Mutating a nanobody against a TfoX/Sxy family protein

The target is a TfoX/Sxy family protein from Pseudomonadota: MSVSREFLDWVLELLAPLGAVAARRMFGGYGLFLDGLMFAIVVDDVVWFKTDSQNRERFVSIGEPPFTYQRNGKPAQLNFYRAPDEAFDAPHTLKPWARSAFEAALRASRAKSAPRPRKAVD

The starting binder is a 118-residue nanobody: QVQLQESGGGLVQAGGSLRLSCTTSGFTDGLIAVSWFRQAPGEEREFVGRILMSFGMTRYADSVKGRFTISRDNAKNTFYLQMNSLKTEDTAVYYCAALEVITLTLYWGQGTQVTVSS

The two are predicted to dock like this:
């Protein structure tokens, strides 16, 4: 796919203050993981940060689009938004965005671990 | 702490123009961007456009491109939304918002009503 090694290495260097970020090849690009949680994807030399209802408006407020793709001929959307170009000016400008994405990943992880409500069995 | 005040709203005929102002409380060093949103009755709040503190780069929603322009008066920390070729569907409460760089907190103004009559 079209993620250059130079771009990926540069992104990982800027993210170093967040912690031990790992990149794992995924279809179409890379997933970026911290503590086993995917908080970003890199596709076509673009970084997309994980979002949920708590952090999405920050991306919308500066006009960044959600990640979309075609699924069976219909548009589909992941809960990831384009990282602002300005975030990559320095590690300290990138860190709040990346931390926000990790917190969204953590919240999603906790939601998956919660017992789902079941009728009448309990 | 950032405070935002909008002004300049009012009644205007379709095809007319109006300029809104958003004044910050003299605080810009910790902001990424100032943005404009609008909300019509019964509708979700809609992004209109934004200007970045770095280099003044602007971006607009498709619905307003070519008609609306955002600019900044650096001396007064005042941001403008120039609205031209107004349509009745532009009728809404317009809000400015500021995004803080460290916490990514959005600060909101109180809103100003724009009404476009046919």
């Amino acid at each position: 796919m079209s993620v250059s090694r130079e771009f990926l290495d540069w992104v990982l260097e800027l993210l170093a203050p967040l912690g031990a970020v790992a990149a794992r090849r995924m279809f179409g690009g890379y997933g970026l993981f911290l503590d086993g949680l995917m908080f970003a994807i890199v596709v076509d030399d673009v970084v997309w940060f994980k979002t949920d209802s708590q952090n999405r408006e920050r991306f919308v407020s500066i006009g960044e689009p959600p990640f979309t793709y075609q699924r069976n001929g219909k548009p589909a959307q992941l809960n990831f938004y384009r990282a602002p170009d300005e975030a990559f000016d320095a590690p300290h400008t990138l860190k709040p965005w990346a931390r926000s994405a990790f917190e969204a990943a953590l919240r999603a992880s906790r939601a998956k671990s919660a017992p789902r409500p079941r009728k009448a069995v309990d | 702490q950032v405070q935002l005040q909008e002004s300049g709203g009012g009644l205007v005929q379709a095809g007319g123009s109006l300029r809104l102002s958003c004044t910050t409380s003299g605080f810009t060093d910790g902001l990424i961007a100032v943005s404009w949103f609008r909300q019509a009755p019964g509708e979700e709040r809609e992004f209109v456009g934004r200007i970045l503190m770095s280099f003044g780069m602007t971006r607009y929603a498709d619905s307003v491109k070519g008609r609306f322009t955002i600019s900044r008066d650096n001396a007064k920390n005042t941001f403008y939304l120039q609205m031209n070729s107004l349509k009745t569907e532009d009728t809404a409460v317009y809000y400015c918002a500021a995004l803080e760089v460290i916490t990514l907190t959005l600060y909101w103004g109180q809103g100003t009503q724009v009404t476009v009559s046919s």

The site comprises the target's helical residues E57, R58, V60, S61 and I62, the loop residues G63 and E64, and the helical E86, P96 and W97. The nanobody meets it with its three binding loops, CDR1 to CDR3, and with framework residues F37, R45 and F47. Numbering is sequential along each chain and follows no antibody scheme.

Every structure and outcome here is a prediction, with no measurements behind it. Each round makes one mutation in the binder and compares the result with the current lead, the best design so far.

Q: Binder S35 in CDR1 hydrogen-bonds to the backbone of target S61. With S35->M, would the complex be more or less stable?

A: Less stable, by prediction, so the starting design remains the current lead. The variant has no reliable bound structure. Methionine lacks serine's hydroxyl and is probably too long for a spot so near the target's backbone.

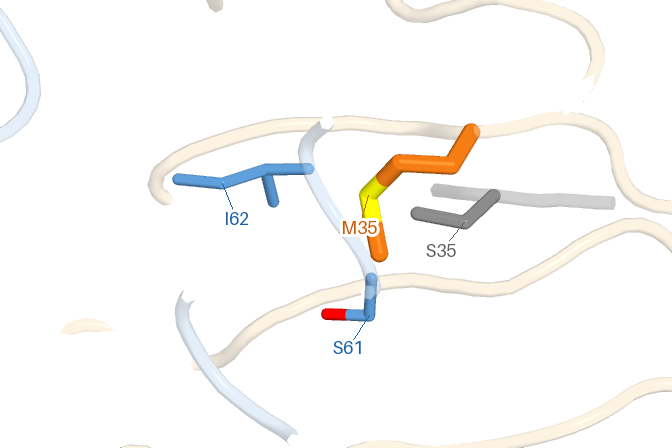
S35->M beside target S61 and I62, with the old side chain gray, the new one orange and target residues blue. Here and below, any dashes link polar atoms that lie close in one sampled model; only those that persist from model to model count as bonds in the text.

Q: Binder F55 in CDR2 has no consistent contact with the target. Does F55->N improve recognition?

A: Yes, predicted recognition improves, and the mutation is carried forward. Asparagine makes no lasting contact either, so contacts do not explain the gain. A small polar group may suit this loop better than a greasy ring.

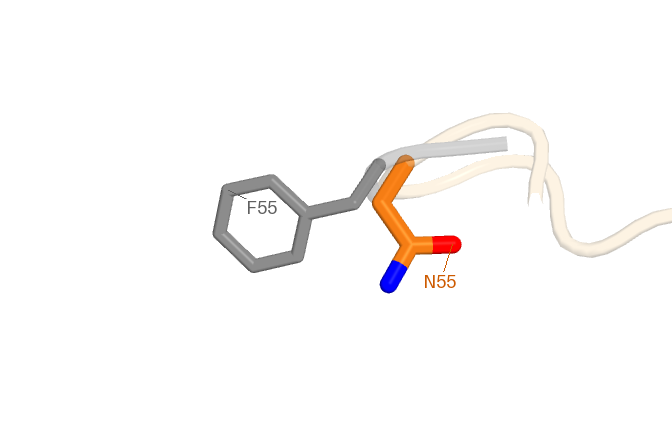
F55->N, with no target residue near enough to draw.

Q: Binder M57, also in CDR2, has no regular partner on the target. Should I expect M57->D to leave binding intact, or change it?

A: Expect a change for the better. D57 joins N55 in the current lead, on which the next round builds. Aspartate finds no steady partner, so the benefit may be indirect, perhaps through the loop's shape or hydration.

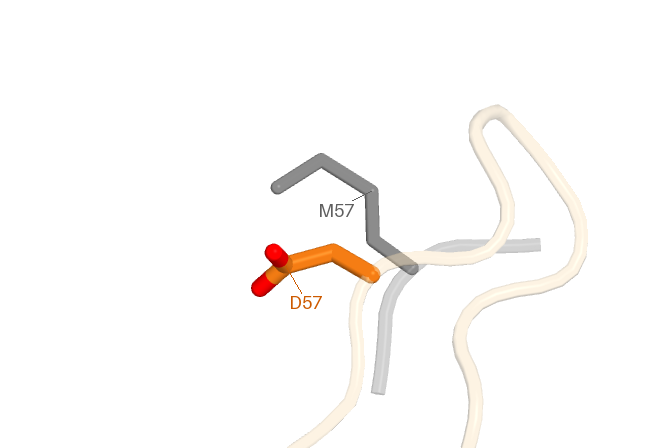
M57->D, with no target residue within drawing range.

Q: Binder L106 in CDR3 rests against target E57 and S61. Would L106->K make the complex more or less stable?

A: Far less stable in the model, and no trustworthy pose emerges. Although lysine might seem a natural partner for glutamate, this position probably needs nonpolar packing and makes a charge costly to bury.

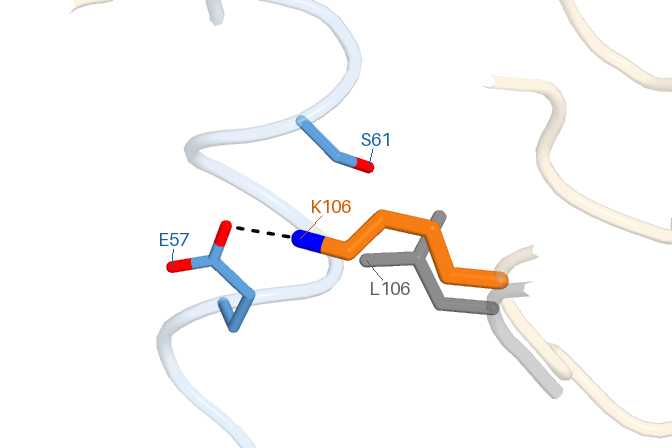
L106->K beside target E57 and S61.

Q: Binder L52 in CDR2 just grazes target E86. Does L52->D give better recognition of the target?

A: No, computed recognition worsens sharply. Aspartate presses against target E86, and the two negative charges probably repel. Elsewhere, binder R59 loses its hydrogen bond and packing with target G63, while binder L99 gains contact with target I62.

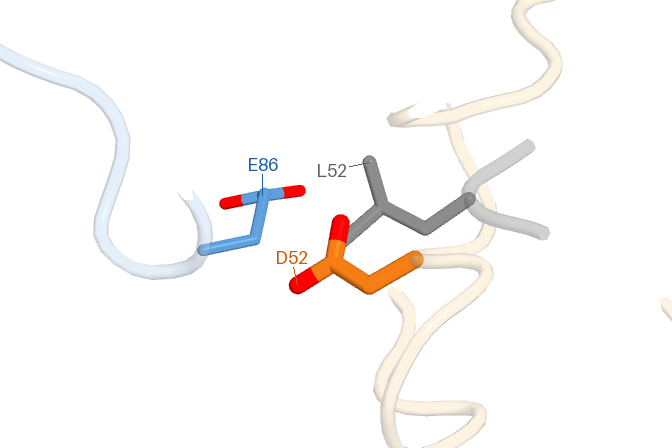
L52->D next to target E86.

Q: Binder R59 in CDR2 hydrogen-bonds to the backbone of target I62 and G63, lies against G63 and forms a salt bridge with target E64. Does R59->E leave binding intact, or change it?

A: It changes predicted binding for the worse. Glutamate only brushes target I62 and G63, and binder F47 loses contact with I62. The likely cost is the missing hydrogen bonds and salt bridge, which an acidic side chain cannot replace.

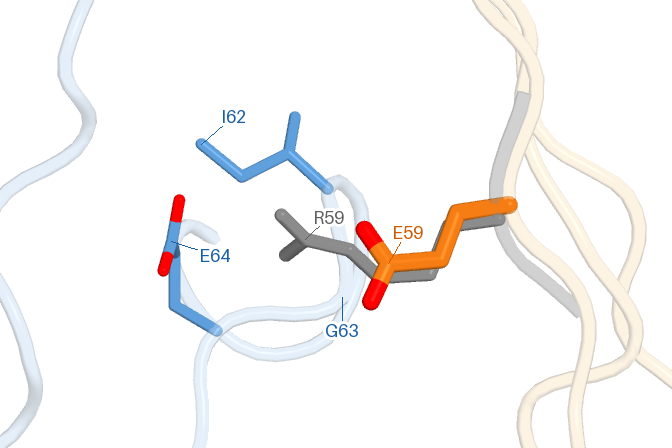
R59->E with target I62, G63 and E64.

Q: Binder R50 in CDR2 leans on target I62 and hydrogen-bonds to its backbone. If R50->Q goes in, is the complex more or less stable?

A: Much less stable, according to the prediction, which cannot place the binder with confidence. Glutamine can donate hydrogen bonds, but it is shorter and neutral, and may fail to reach the backbone as arginine does.

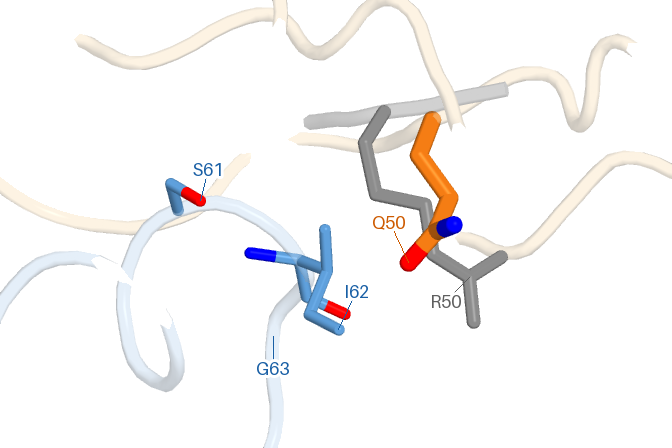
R50->Q with target S61, I62 and G63.

Q: Binder R59 engages target I62, G63 and E64 in the current lead. Does R59->Y improve recognition?

A: No, modelled recognition worsens. Tyrosine still lies against target G63, but the hydrogen bonds and salt bridge are gone. Together with the glutamate result, this suggests that arginine's polar interactions matter and that packing alone is not enough.

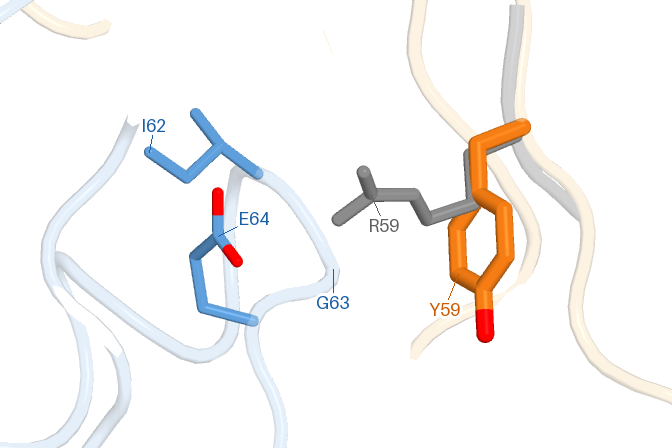
R59->Y with target I62, G63 and E64.

Q: Binder L99 in CDR3 nestles against target R58 and W97. Should I expect L99->S to preserve binding, or alter it?

A: Expect a large change for the worse, with no dependable bound arrangement. Small, polar serine probably leaves a gap where leucine covers the tryptophan ring and the arginine side chain.

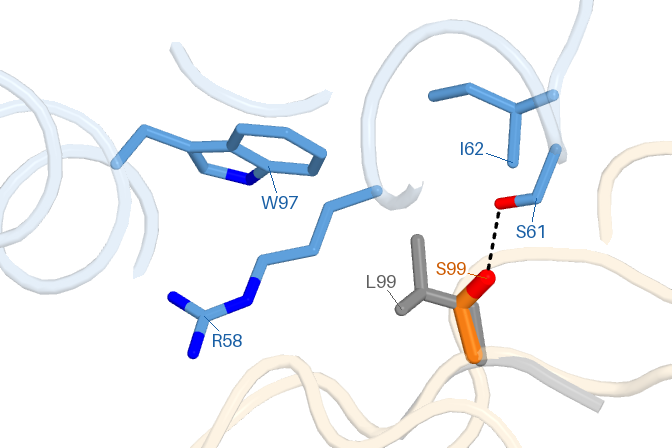
L99->S among target R58, S61, I62 and W97.

Q: Binder L104 in CDR3 contacts target R58, P96 and W97, and its backbone hydrogen-bonds to R58. Would the complex be more or less stable with L104->Y?

A: Far less stable, as computed. Tyrosine touches the same three residues and adds a hydrogen bond to target W97, but the backbone bond to target R58 disappears. The larger ring may shift the loop, at a cost the new bond does not repay.

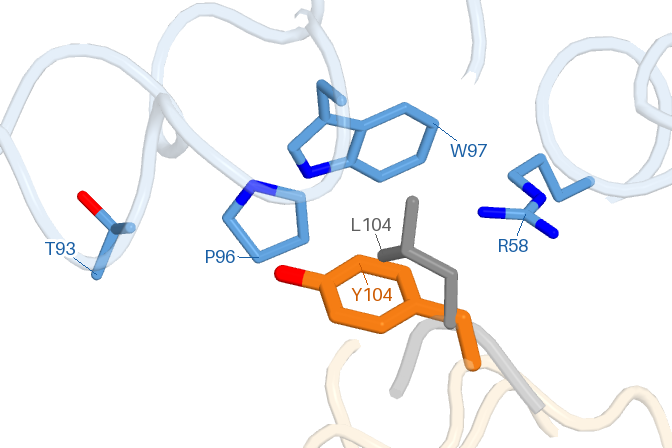
L104->Y among target R58, T93, P96 and W97.

Q: Binder L106 sits on target E57 and S61. Does L106->M bring improved recognition?

A: No, predicted recognition is about the same, and leucine stays. Methionine keeps both contacts and also reaches target R58. It is long and flexible like lysine, which points to charge rather than length as lysine's problem.

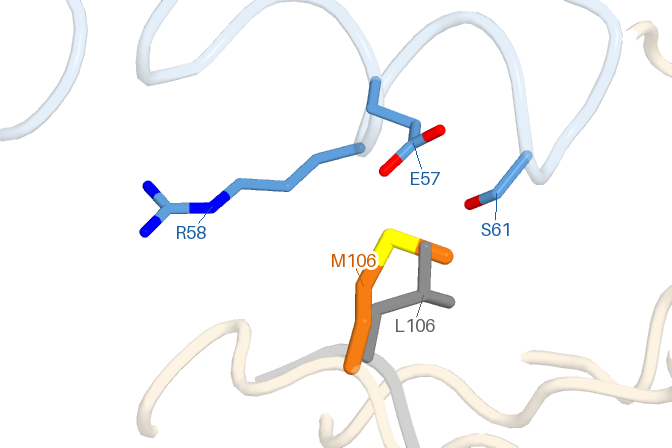
L106->M beside target E57, R58 and S61.

Q: Binder I102 in CDR3 makes only glancing contact with target P96. Does I102->F leave binding intact, or change it?

A: It leaves modelled binding essentially intact and is not kept. Phenylalanine merely skims target P96 and R99. The position seems to lie at the rim of the interface, where extra bulk finds little to grip.

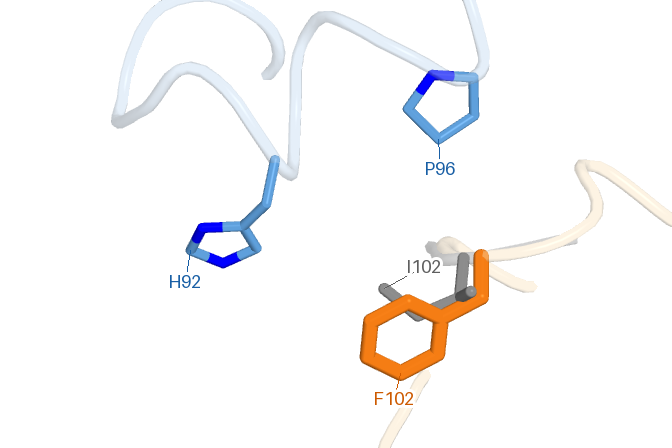
I102->F near target H92 and P96.

Q: Binder L99 fits against target R58 and W97. Would L99->F give a more or a less stable complex?

A: A much less stable one, by prediction, and the binder's placement becomes uncertain. Phenylalanine is nonpolar like leucine, but broader and more rigid. With serine also faring poorly, size and shape appear to matter here.

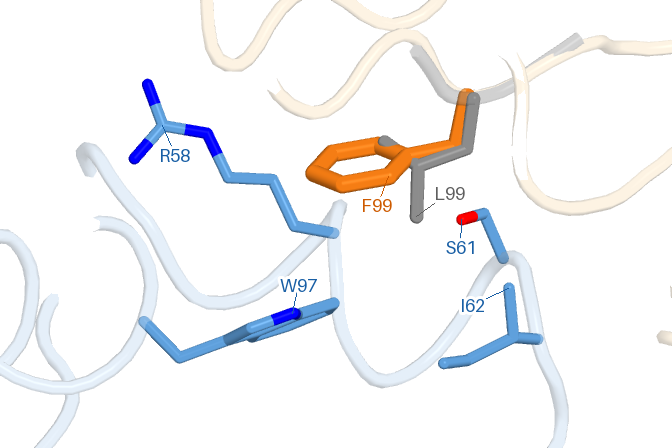
L99->F among target R58, S61, I62 and W97.

Q: L99->D replaces the same binder leucine, which touches target R58 and W97. Does it improve recognition?

A: No, predicted recognition falls steeply, and there is no credible pose from which to read contacts. Aspartate could in principle pair with target R58, but burying a charge and giving up leucine's packing probably cost more.

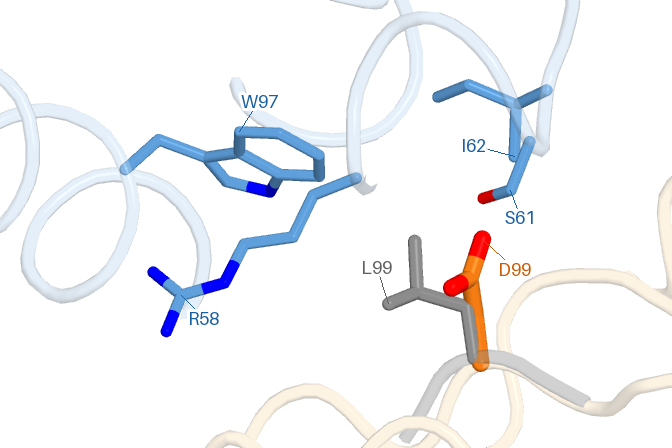
L99->D laid onto the earlier design's pose, with target R58, S61, I62 and W97.

Q: Binder S54 in CDR2 makes no sustained contact with the target. Should I expect S54->R to leave binding as it is, or change it?

A: Expect it to stay about as it is, so the current lead keeps serine. Arginine lies against target E86 and forms a salt bridge with target D89. Charge pairs near water often gain little over their separately hydrated partners, which may be the case here.

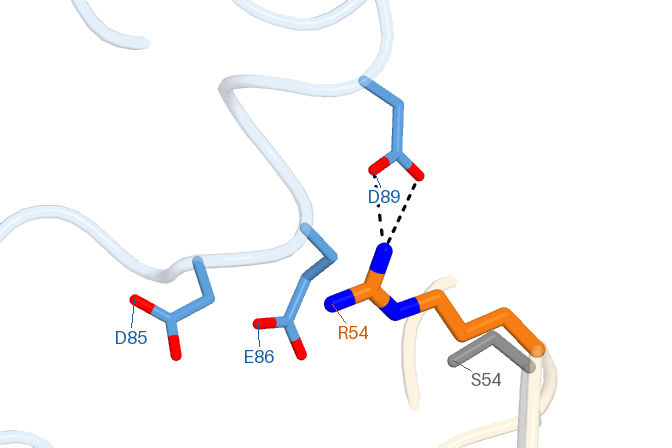
S54->R with target D85, E86 and D89.

Q: Binder I102 lightly brushes target P96. With I102->S, is the complex more or less stable?

A: About equally stable in the model, and isoleucine is retained. Serine has the same faint contact with target P96. As both a large ring and a small polar group are tolerated, this side chain probably contributes little.

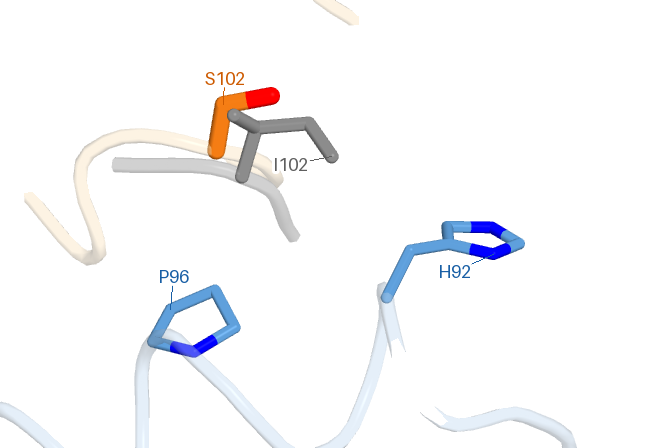
I102->S near target H92 and P96.

Q: Binder L52 only just reaches target E86. Does L52->R confer better recognition?

A: No, computed recognition worsens. Arginine rests on target E86 and forms salt bridges with it and target E64. Binder S54 gains a hydrogen bond to E86, and binder A33 and L99 gain contact with target I62. However, binder R59 loses its salt bridge to E64, and binder F47 leaves I62. The new arginine may compete with R59, so leucine seems preferable to either charge tried.

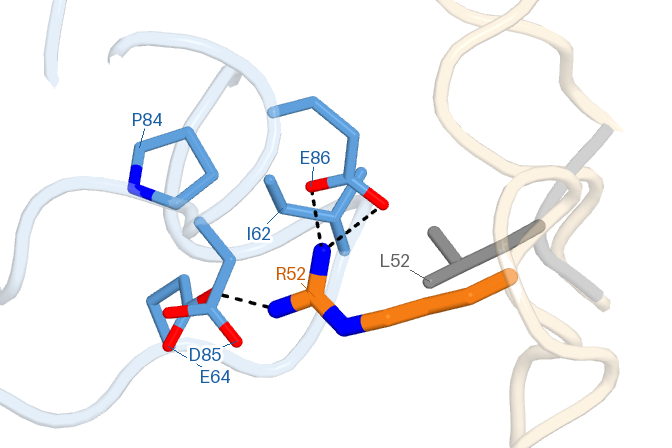
L52->R with target I62, E64, P84, D85 and E86.

Q: Binder R50 holds target I62 through packing and a hydrogen bond to its backbone. Does R50->I leave binding intact, or change it?

A: Predicted binding changes greatly for the worse, and no convincing complex results. Isoleucine's side chain cannot donate a hydrogen bond. Since glutamine also fares badly, the position probably needs arginine's combination of reach and a charged donor group.

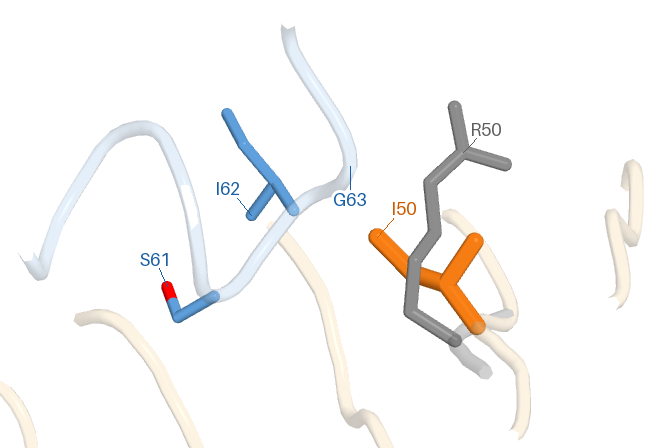
R50->I with target S61, I62 and G63.

Q: Binder L104 lies against target R58, P96 and W97, with a backbone hydrogen bond to R58. Would L104->G make the complex more or less stable?

A: Far less stable, by prediction, with the bound structure left in doubt. Glycine removes the side chain and probably loosens the loop. Taken with tyrosine, it suggests that leucine is close to the size this spot accepts.

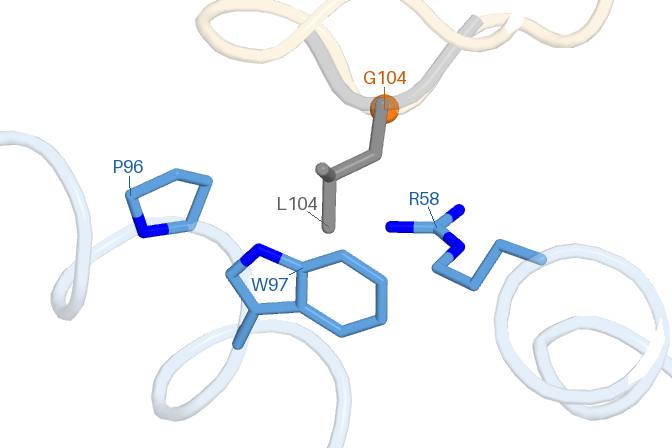
L104->G among target R58, P96 and W97.

The best design overall carries F55->N and M57->D: QVQLQESGGGLVQAGGSLRLSCTTSGFTDGLIAVSWFRQAPGEEREFVGRILMSNGDTRYADSVKGRFTISRDNAKNTFYLQMNSLKTEDTAVYYCAALEVITLTLYWGQGTQVTVSS

Its predicted binding is far better than the starting design's, and its interface is modelled with moderate confidence. Each mutation helps in its own round, although neither residue steadily touches the target.

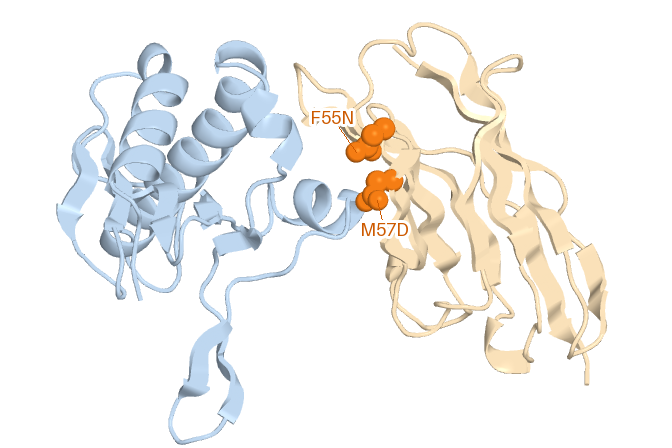
The final complex, with the target pale blue, the binder pale orange and the side chains from F55->N and M57->D as orange spheres.

The predictions favor a binder that hydrogen-bonds to the target's backbone from S61 to G63. That means a small hydroxyl side chain at binder position 35 and arginines at 50 and 59, the latter also pairing with target E64. They also favor medium-sized nonpolar side chains in CDR3: leucines at 99 and 104 against target R58 and W97, and leucine or methionine at 106 against target E57 and S61. Binder I32, F37, F47 and W108 add packing in the final model, though no round tests them.

Away from the contacts, the predictions prefer asparagine at binder position 55 and aspartate at 57 to the original nonpolar residues, and are indifferent to the mutations tried at 54 and 102. They argue against charges at binder positions 52, 99 and 106, against rings or very small residues at 99 and 104, and against giving up an existing backbone hydrogen bond or salt bridge to gain a new contact.